Mutating an antibody Fv against UPF0102 protein HH_1751

The target is Helicobacter UPF0102 protein HH_1751, possibly a single domain of it: MNSRHKGTQAEDFACVFLRECGFEILERNFFARYGEIDIIALKDNVVHFIEVKSGESFEPIYNITPSKIKKLTKAIGFYLFTHKITQAYCLDALIIKNGECELIENITLC

The starting Fv, heavy and light variable domains: VH: QVQLQQPGAELVKPGASVKVSCKASGYNLTMYIDYWVKQRPGQGLEWIGRIFPSPNIINYNQKFKGKATLTVDKSSSTAYMQLSSLTSEDSAVYYCAIKILNLYPFPEYWGQGTSVTVSS VL: DIVMTQSQKFMSTSVGDRVSVTCKASQNKDITVAWYQQKPGQSPKALIYSTSLRYSGVPDRFTGSGSGTDFTLTISNVQSEDLAEYFCQQQYGNTLTFGAGTKLELK

Backbone model:
């Protein structure tokens, strides 16, 4: 099975789930020189930068390493600057396993 | 095959409350959203609200805020709608329906309806 | 809220005819619609989703069409079991609205 095809299906399901949770999808697959942000969405005037993790046998939250978080944080900063975003924002993880979704909000340690 | 079971009828007094159940069963039920719909005799369908059990998000038609309260028991796959402060205007058939997130974008499966009669 | 208007409450037809049930949205929010069939004493049965796609098991004589604010359910070669009430329904955000219904009756 093509890994690109599996990733697309996971992101499509993530967007369906997020919309049903009251999010507005602003952008998908935002590419910056520091990395890619899978989904950018808005809810209650808060901008959510969402990393999608899917798989059958791994522990998805543990696949978002401190190094990945640093890269994502830099990409988020670039997006905020270029889009002149002044709203509150957060970085979330959306875990997809066995057809189920769980959104873990604000995964950066404060 | 997905099935939704509702009680057939409820007879209640004005001013009381009633809690209508909707038990979902079926092979491969995963992520779904439960919807509640009111239909008075000879009238059309009126959306009351919906409940997304995980992550427990509830949306109401503004008209029914304070009238209807939606809950779910995840362990039994049973959704509930409580109607409070009942009046004759609440006499209707109440349907539950579900949408399975990765199948159809609209509610596909409907219960047979619960006839709520409010009489003194 | 988006109001869905089914301007015809009743439509008369004969077996074998082609009939179209219409539904008009009060706003153009790039919505799609669903169509439901309801017979007396029964719950609604889903026919069409996403404006033009049939649910599994729905006969191909039922077709949905439309865009913007104007949506249509067409029943070709009407059968006696198609004599029912038909409702359109839309979702915008997490809010649902239904049309008032159109009853299809024998002439």
């Amino acid at each position: 099975m093509n890994s690109r095809h599996k990733g697309t299906q996971a992101e499509d399901f993530a967007c369906v789930f997020l919309r049903e949770c009251g999010f507005e999808i602003l952008e998908r697959n935002f590419f910056a020189r520091y990395g890619e942000i899978d989904i950018i969405a808005l809810k209650d005037n808060v901008v959510h930068f969402i990393e999608v993790k899917s798989g059958e046998s791994f522990e998805p939250i543990y696949n978002i390493t401190p190094s990945k978080i640093k890269k994502l944080t830099k990409a988020i900063g670039f997006y905020l600057f270029t889009h002149k975003i002044t709203q509150a924002y957060c970085l979330d993880a959306l875990i997809i396993k066995n057809g189920e979704c769980e959104l873990i909000e604000n995964i950066t340690l404060c | 095959q997905v099935q939704l079971q509702q009680p057939g009828a409820e007879l209640v007094k004005p001013g009381a409350s009633v809690k209508v159940s909707c038990k979902a069963s079926g092979y491969n039920l995963t992520m779904y959203i439960d919807y509640w719909v009111k239909q008075r005799p000879g009238q059309g369908l009126e959306w009351i609200g919906r409940i997304f059990p995980s992550p427990n998000i509830i949306n109401y038609n503004q008209k029914f805020k304070g009238k209807a309260t939606l809950t779910v028991d995840k362990s039994s796959s049973t959704a509930y709608m409580q109607l409070s402060s009942l009046t004759s205007e609440d006499s209707a058939v109440y349907y539950c329906a579900i949408k399975i997130l990765n199948l159809y974008p609209f509610p596909e499966y409907w219960g047979q309806g619960t006839s709520v009669t409010v009489s003194s | 809220d988006i109001v869905m208007t089914q301007s015809q409450k009743f439509m008369s037809t004969s077996v074998g005819d082609r009939v179209s049930v219409t539904c008009k949205a009060s706003q153009n929010k790039d919505i799609t619609v669903a169509w439901y069939q309801q017979k007396p004493g029964q719950s609604p049965k889903a026919l069409i989703y996403s404006t033009s796609l049939r649910y599994s098991g729905v006969p191909d004589r039922f077709t949905g069409s439309g865009s913007g604010t104007d949506f249509t359910l067409t029943i070709s070669n009407v059968q006696s079991e198609d004599l029912a009430e038909y409702f359109c329904q839309q979702q915008y955000g997490n809010t649902l609205t239904f049309g008032a219904g159109t009853k299809l009756e024998l002439k």

Numbering is sequential along each chain, rather than by an antibody scheme. All structures and binding changes here are computed, and none is measured at the bench.

The starting site centres on a target helix carrying Phe13, Val16, Phe17, Glu20 and Cys21, with Glu100 on a nearby strand. Heavy Arg50 and Lys99 form salt bridges with target Glu20, while heavy Met31, Ile33, Phe52, Pro55, Ile57, Leu101 and Asn102 pack around the site. Each mutant is built on and compared with the parent sequence, meaning the best design so far.

I'd call heavy p.Ile57Phe a large loss for predicted binding. In CDR-H2, Ile57 rests against target Cys21, and the mutant has no reliable placement on the target. A rigid aromatic ring may fit poorly where a compact branched chain sits.

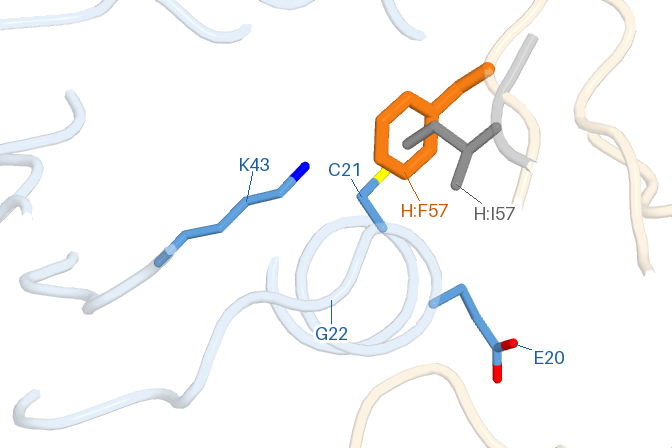
Heavy p.Ile57Phe near target Glu20, Cys21 and Gly22, with the old side chain gray, the new one orange and target residues blue. Each close-up shows one of several predicted models, with close polar atoms joined by dashes; the description keeps to bonds found in a majority of the models.

Swap in heavy p.Ile33Met, p.Tyr35Glu, p.Arg50Leu and p.Ile57Phe, and the Fv ends up a far weaker predicted binder, with no dependable pose. Ile33, Tyr35 and Arg50 all face target Glu20, so the mutant removes a salt bridge and puts an acid near an acid. It also includes p.Ile57Phe, which is damaging alone, leaving the other mutations' shares unknown.

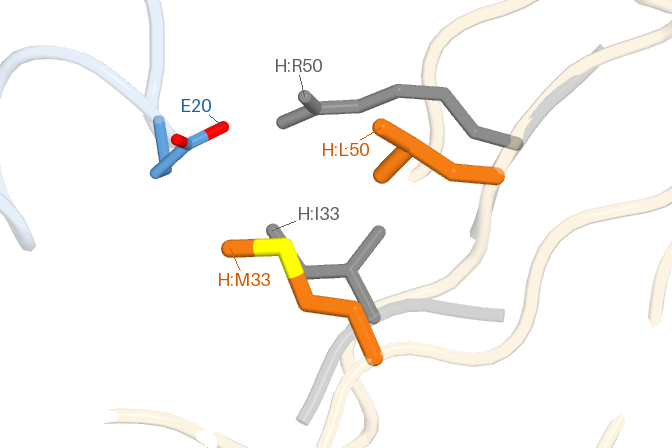
Heavy p.Ile33Met and p.Arg50Leu by target Glu20, overlaid on the parent pose.

According to the prediction, heavy p.Met31Lys, p.Ile33Asn, p.Tyr35His and p.Leu101Trp together make the Fv much worse at holding the target. Met31 normally lies against target Phe17 and Glu100, and Leu101 covers Phe13, Val16, Phe17 and Glu20. The mutant's position is uncertain. Added polarity at 31 and 33, a different ring at 35 or bulk at 101 could each disturb the fit.

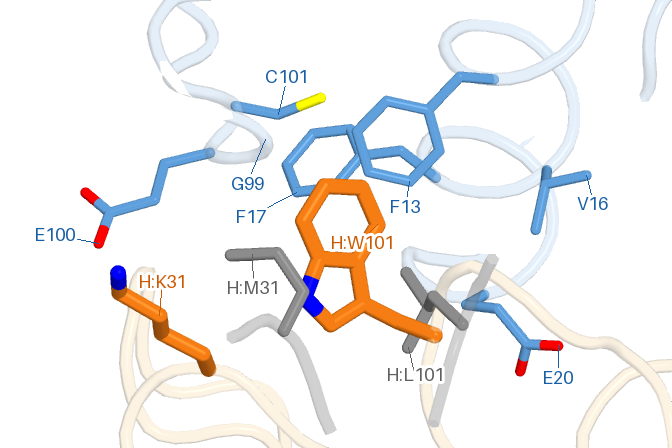
Heavy p.Leu101Trp and p.Met31Lys on the parent pose, near target Phe13, Phe17, Glu20 and Glu100.

With heavy p.Ile33Arg, p.Arg50Lys and p.Phe52Leu plus light p.Asn94Val, the modelled complex binds far less tightly than the parent's. No trustworthy arrangement emerges, despite extra positive charge near target Glu20. The mutant also gives up the Phe52 ring against target Phe17, Glu20 and Cys21, and changes light Asn94 at the rim, so the cause cannot be isolated.

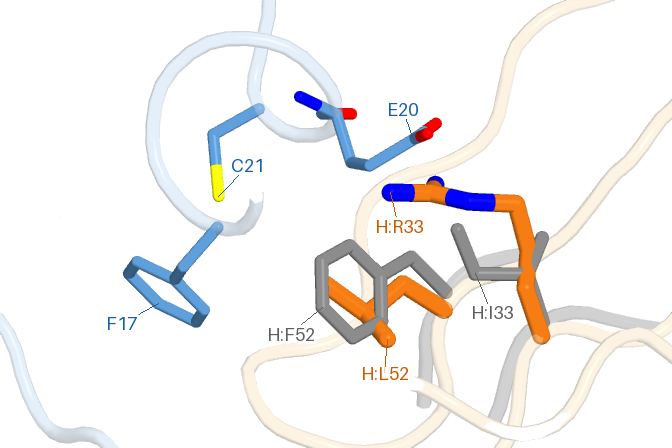
Heavy p.Phe52Leu and p.Ile33Arg beside target Phe17, Glu20 and Cys21, superposed on the parent.

With heavy p.Tyr35Arg alone, predicted binding drops sharply. Tyr35 only grazes target Glu20, yet the mutant cannot be placed with confidence. This position typically lies near the junction of the heavy and light domains, so the tyrosine may support the binding surface in a way an extra charge cannot.

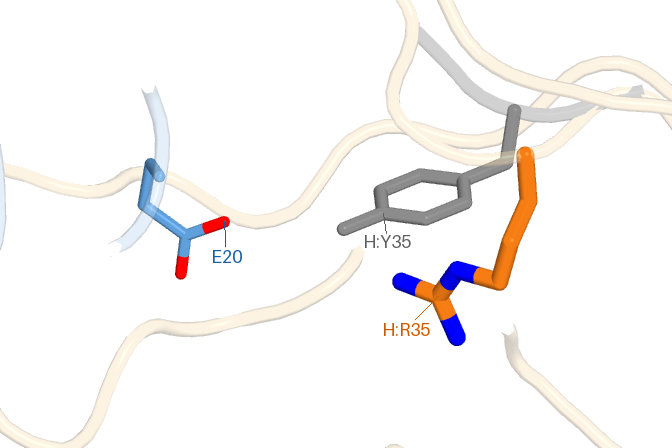
Heavy p.Tyr35Arg and target Glu20, shown in the parent pose.

I'd rate heavy p.Leu101Tyr a major setback for modelled binding. The CDR-H3 leucine nestles among target Phe13, Val16, Phe17 and Glu20, whereas tyrosine yields no settled complex. As with the earlier tryptophan, leucine's size and shape may be hard to replace here.

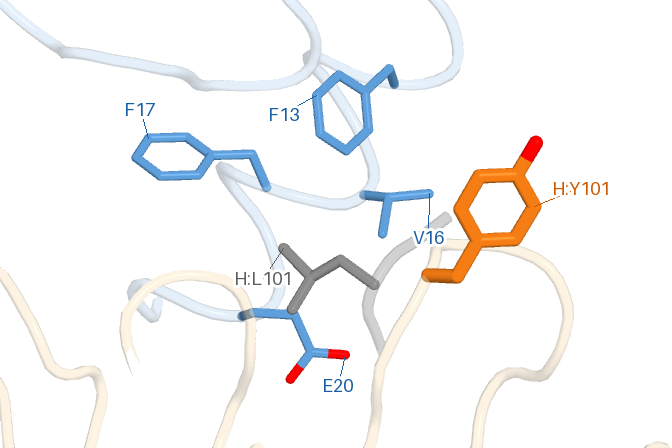
Heavy p.Leu101Tyr overlaid on the parent pose among target Phe13, Val16, Phe17 and Glu20.

Put in heavy p.Arg50Thr and the expected binding is much weaker. Arg50 holds target Glu20 twice, through a salt bridge and a hydrogen bond to its backbone. Threonine is short and neutral, which plausibly explains why the Fv loses its defined position.

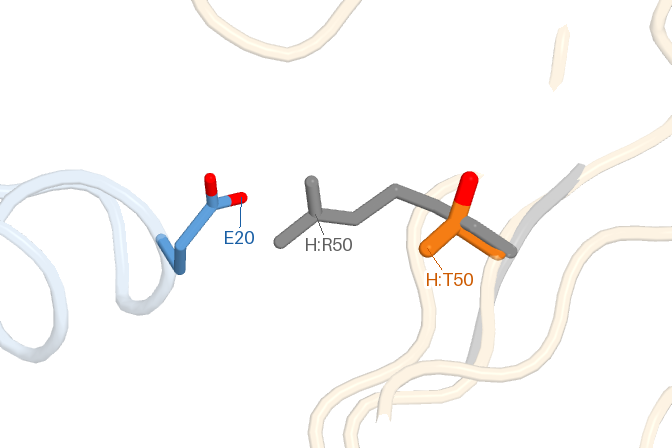
Heavy p.Arg50Thr opposite target Glu20, superposed on the parent.

The prediction has heavy p.Arg50Gln, p.Phe52Ser, p.Ile57Ala and p.Leu101Phe holding the target far less well, with no convincing pose. Glutamine lacks the charge for target Glu20, serine and alanine shrink the cover over target Cys21, and phenylalanine brings another ring to 101. Any of these could contribute.

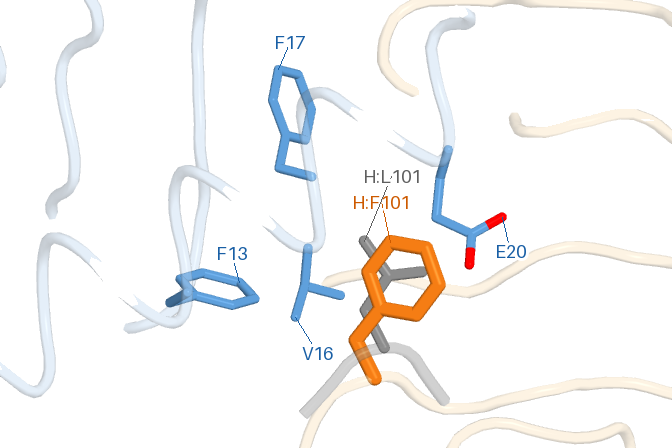
Heavy p.Leu101Phe on the parent pose, with target Phe13, Val16, Phe17 and Glu20.

The heavy p.Arg50Ser complex is computed to be much looser than the parent's, and its geometry is unresolved. Serine, like threonine, cannot reproduce the double hold on target Glu20. Together with the leucine, lysine and glutamine combinations, this suggests a need for arginine's reach, charge and multiple hydrogen-bond donors.

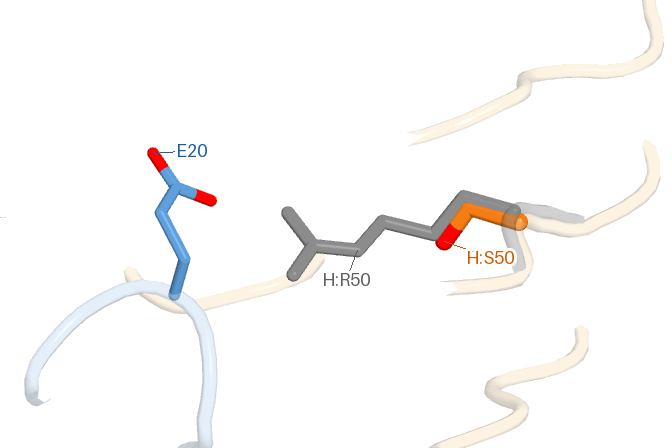
Heavy p.Arg50Ser and target Glu20, laid over the parent pose.

Under heavy p.Phe52Leu, p.Pro55Gly, p.Lys99Arg and p.Leu101Ala, predicted binding falls steeply and no clear pose survives. Three side chains touching target Phe17 shrink at once, while the Lys99 salt bridge to target Glu20 must be remade by a differently shaped group. Lost packing is a reasonable, unproven explanation.

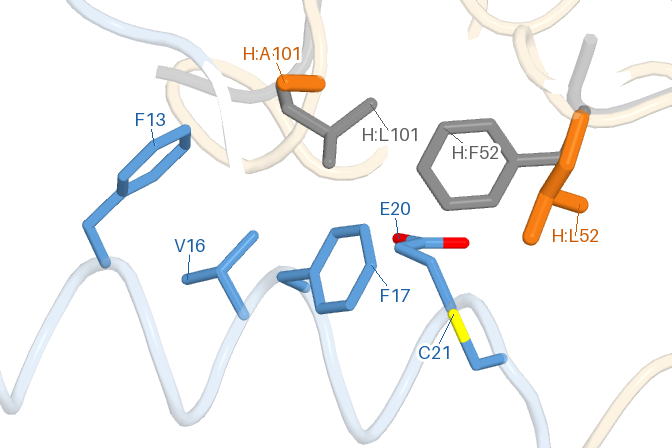
Heavy p.Leu101Ala and p.Phe52Leu on the parent pose, facing target Phe13, Val16, Phe17, Glu20 and Cys21.

I'd call heavy p.Phe106Ile a winner for predicted binding. Neither side chain at this CDR-H3 position touches the target consistently, so direct contacts do not explain the gain. The smaller residue may let the loop settle differently. This mutant becomes the parent sequence.

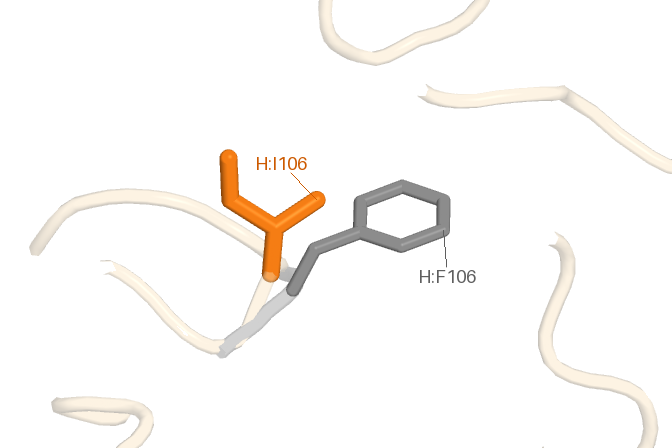
Heavy p.Phe106Ile, with no target residue close enough to draw.

Swap in light p.Thr32Gly and the Fv becomes a far weaker binder in the prediction, without a reliable pose. Thr32 has no lasting target contact in this parent, so the reason is unclear. Glycine might make CDR-L1 too flexible.

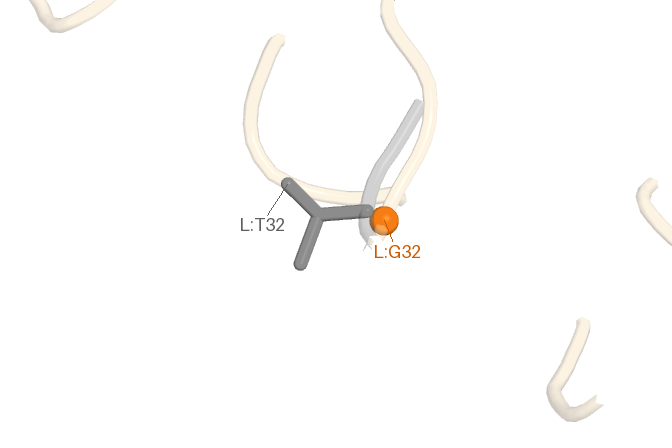
Light p.Thr32Gly on the parent pose, with no target residue in drawing range.

According to the prediction, heavy p.Met31Ile leaves the Fv much worse at holding the target. In the current parent, this CDR-H1 methionine reaches target Phe13, Phe17, Glu100 and Cys101, while the mutant's placement is doubtful. Isoleucine is shorter and branched, and the earlier lysine is charged, so the site may prefer a long, flexible, nonpolar chain.

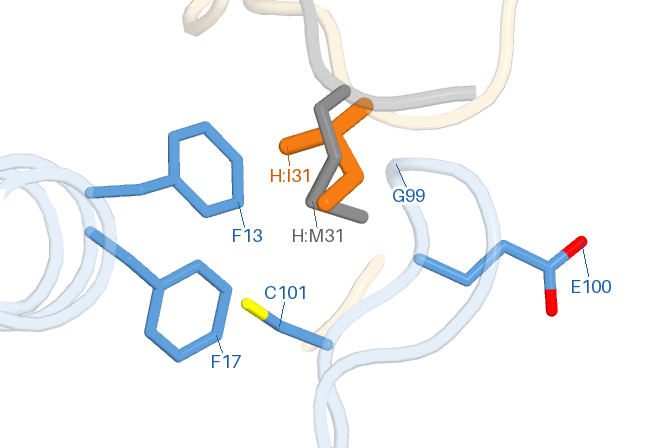
Heavy p.Met31Ile near target Phe13, Phe17, Glu100 and Cys101.

The heavy p.Pro55Gln complex is predicted to bind more tightly than the parent's. Glutamine lies against target Phe17 and Cys21, just as proline does, so no new partner accounts for the gain. It may combine enough side chain for packing with a less constrained CDR-H2 backbone. The parent sequence now carries heavy p.Phe106Ile and p.Pro55Gln.

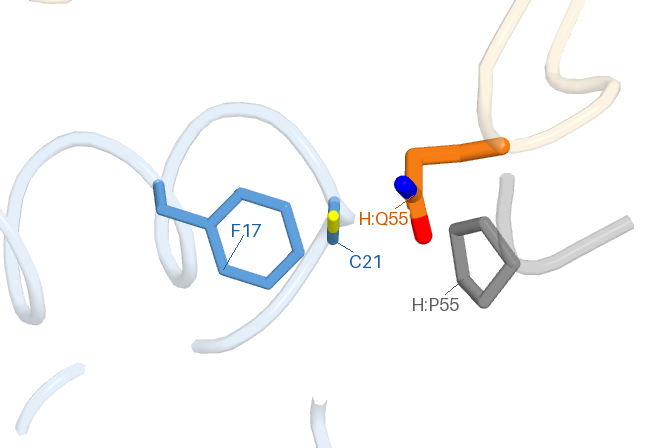
Heavy p.Pro55Gln against target Phe17 and Cys21.

With heavy p.Asn102Arg, p.Tyr104Asn and p.Pro107Glu plus light p.Tyr92Asn, predicted binding goes up. Where Asn102 leans on target Phe13, Arg102 lies along target Glu100, forms a salt bridge with it and hydrogen-bonds to the backbone of target Asn98. Heavy Asn104 just brushes target Gln9, while heavy 107 and light 92 have no regular target contact before or after.

The Fv also shifts. Heavy Thr30 gains a hydrogen bond to target Glu100, and heavy Leu103 meets target Phe13 and makes a backbone-to-backbone hydrogen bond with Gly99. In exchange, heavy Phe52 leaves target Cys21, and heavy Leu101 leaves target Val16 and Phe17. The new polar network is a plausible source of the gain, but no mutation is tested separately. All four join the parent sequence.

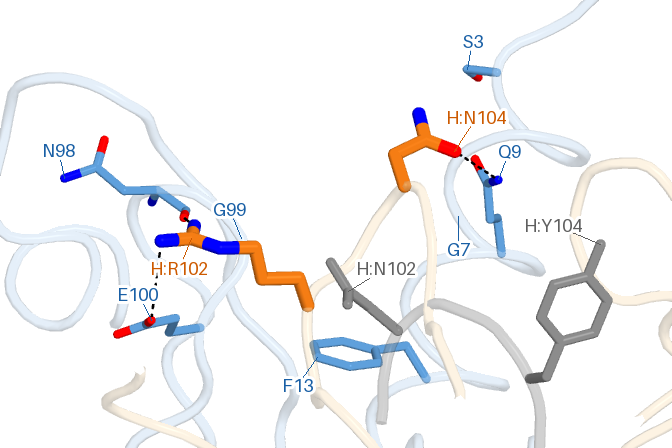
Heavy p.Asn102Arg and p.Tyr104Asn near target Gln9, Phe13, Asn98, Gly99 and Glu100.

I'd count heavy p.Phe52Gln, p.Arg102Tyr and p.Leu103Tyr with light p.Thr32Ile as a large predicted loss. Heavy Gln52 only skims target Phe17 and Glu20, where the ring sat firmly. Heavy Tyr102 loses the salt bridge to target Glu100 and the bond to Asn98. Heavy Tyr103 keeps leucine's contacts and adds target Ala10 and Ile96, including a hydrogen bond to the Ala10 backbone. Light 32, now against target Arg19, keeps that contact.

Elsewhere, heavy Lys99 packs closer to target Glu20 and heavy Leu101 regains Phe17, but heavy Gln55 loses Phe17 and Cys21, and light Gln91 loses its hydrogen bond to Glu20. The added contacts apparently do not compensate for the lost ones.

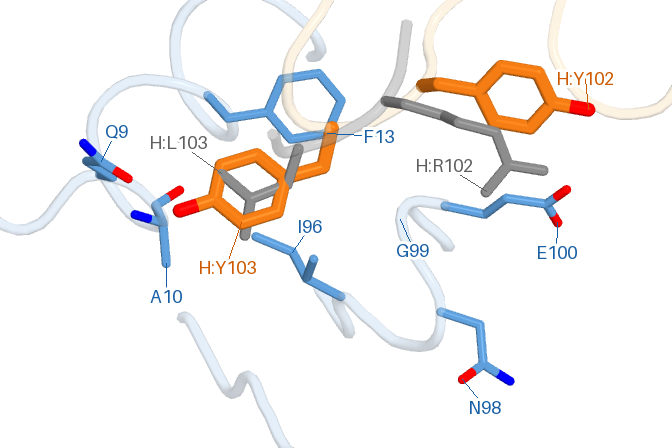
Heavy p.Leu103Tyr and p.Arg102Tyr among target Gln9, Ala10, Phe13, Ile96, Asn98, Gly99 and Glu100.

Swap in light p.Lys29Arg and predicted binding stays about the same. Lys29 makes only glancing contact with target Glu24, and arginine makes none that persists. This edge position seems to contribute little with either basic residue, and the parent sequence is retained.

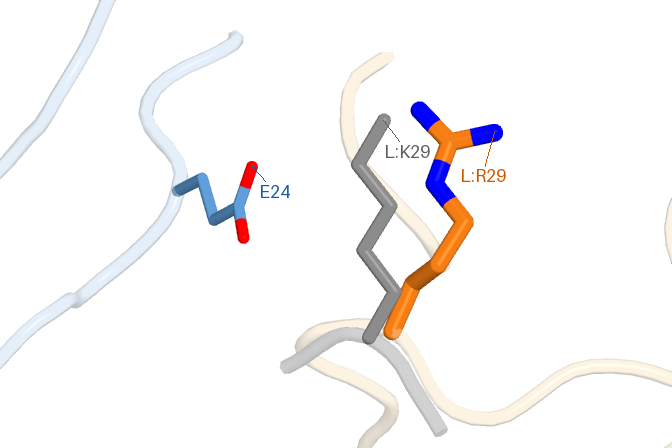
Light p.Lys29Arg near target Glu24.

The best design carries heavy p.Pro55Gln, p.Asn102Arg, p.Tyr104Asn, p.Phe106Ile and p.Pro107Glu with light p.Tyr92Asn: VH: QVQLQQPGAELVKPGASVKVSCKASGYNLTMYIDYWVKQRPGQGLEWIGRIFPSQNIINYNQKFKGKATLTVDKSSSTAYMQLSSLTSEDSAVYYCAIKILRLNPIEEYWGQGTSVTVSS VL: DIVMTQSQKFMSTSVGDRVSVTCKASQNKDITVAWYQQKPGQSPKALIYSTSLRYSGVPDRFTGSGSGTDFTLTISNVQSEDLAEYFCQQQNGNTLTFGAGTKLELK

It is predicted to bind far better than the starting Fv, with a confidently modelled interface.

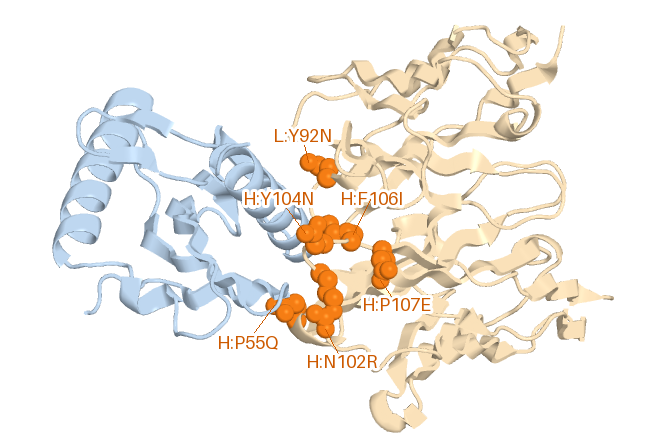
The final complex, target pale blue and Fv pale orange, with side chains that differ from the start as orange spheres.

The predictions favor a binder that anchors target Glu20 with heavy Arg50 and Lys99, supported by heavy Ile33 and Leu101 and a hydrogen bond from light Gln91. A second polar anchor pairs heavy Arg102 and Thr30 with target Glu100, with Met31 alongside and heavy Leu103 bonded to the Gly99 backbone. The helix's nonpolar face suits closely fitted packing: heavy Phe52 and Gln55 at target Phe17, Gln55 and Ile57 at Cys21, Leu103 at Phe13, and Ile106, now in contact, at Phe13 and Val16. At the rim, light Asp30 pairs with target Arg19, while light Tyr49 meets Val16 and light Leu53 meets Asp12.

The predictions disfavor short neutral residues at heavy 50, phenylalanine at heavy 57, tyrosine at heavy 101, arginine at heavy 35, isoleucine at heavy 31 and glycine at light 32. Replacing heavy Phe52 or Arg102 also looks risky, though that evidence comes only from combined mutations.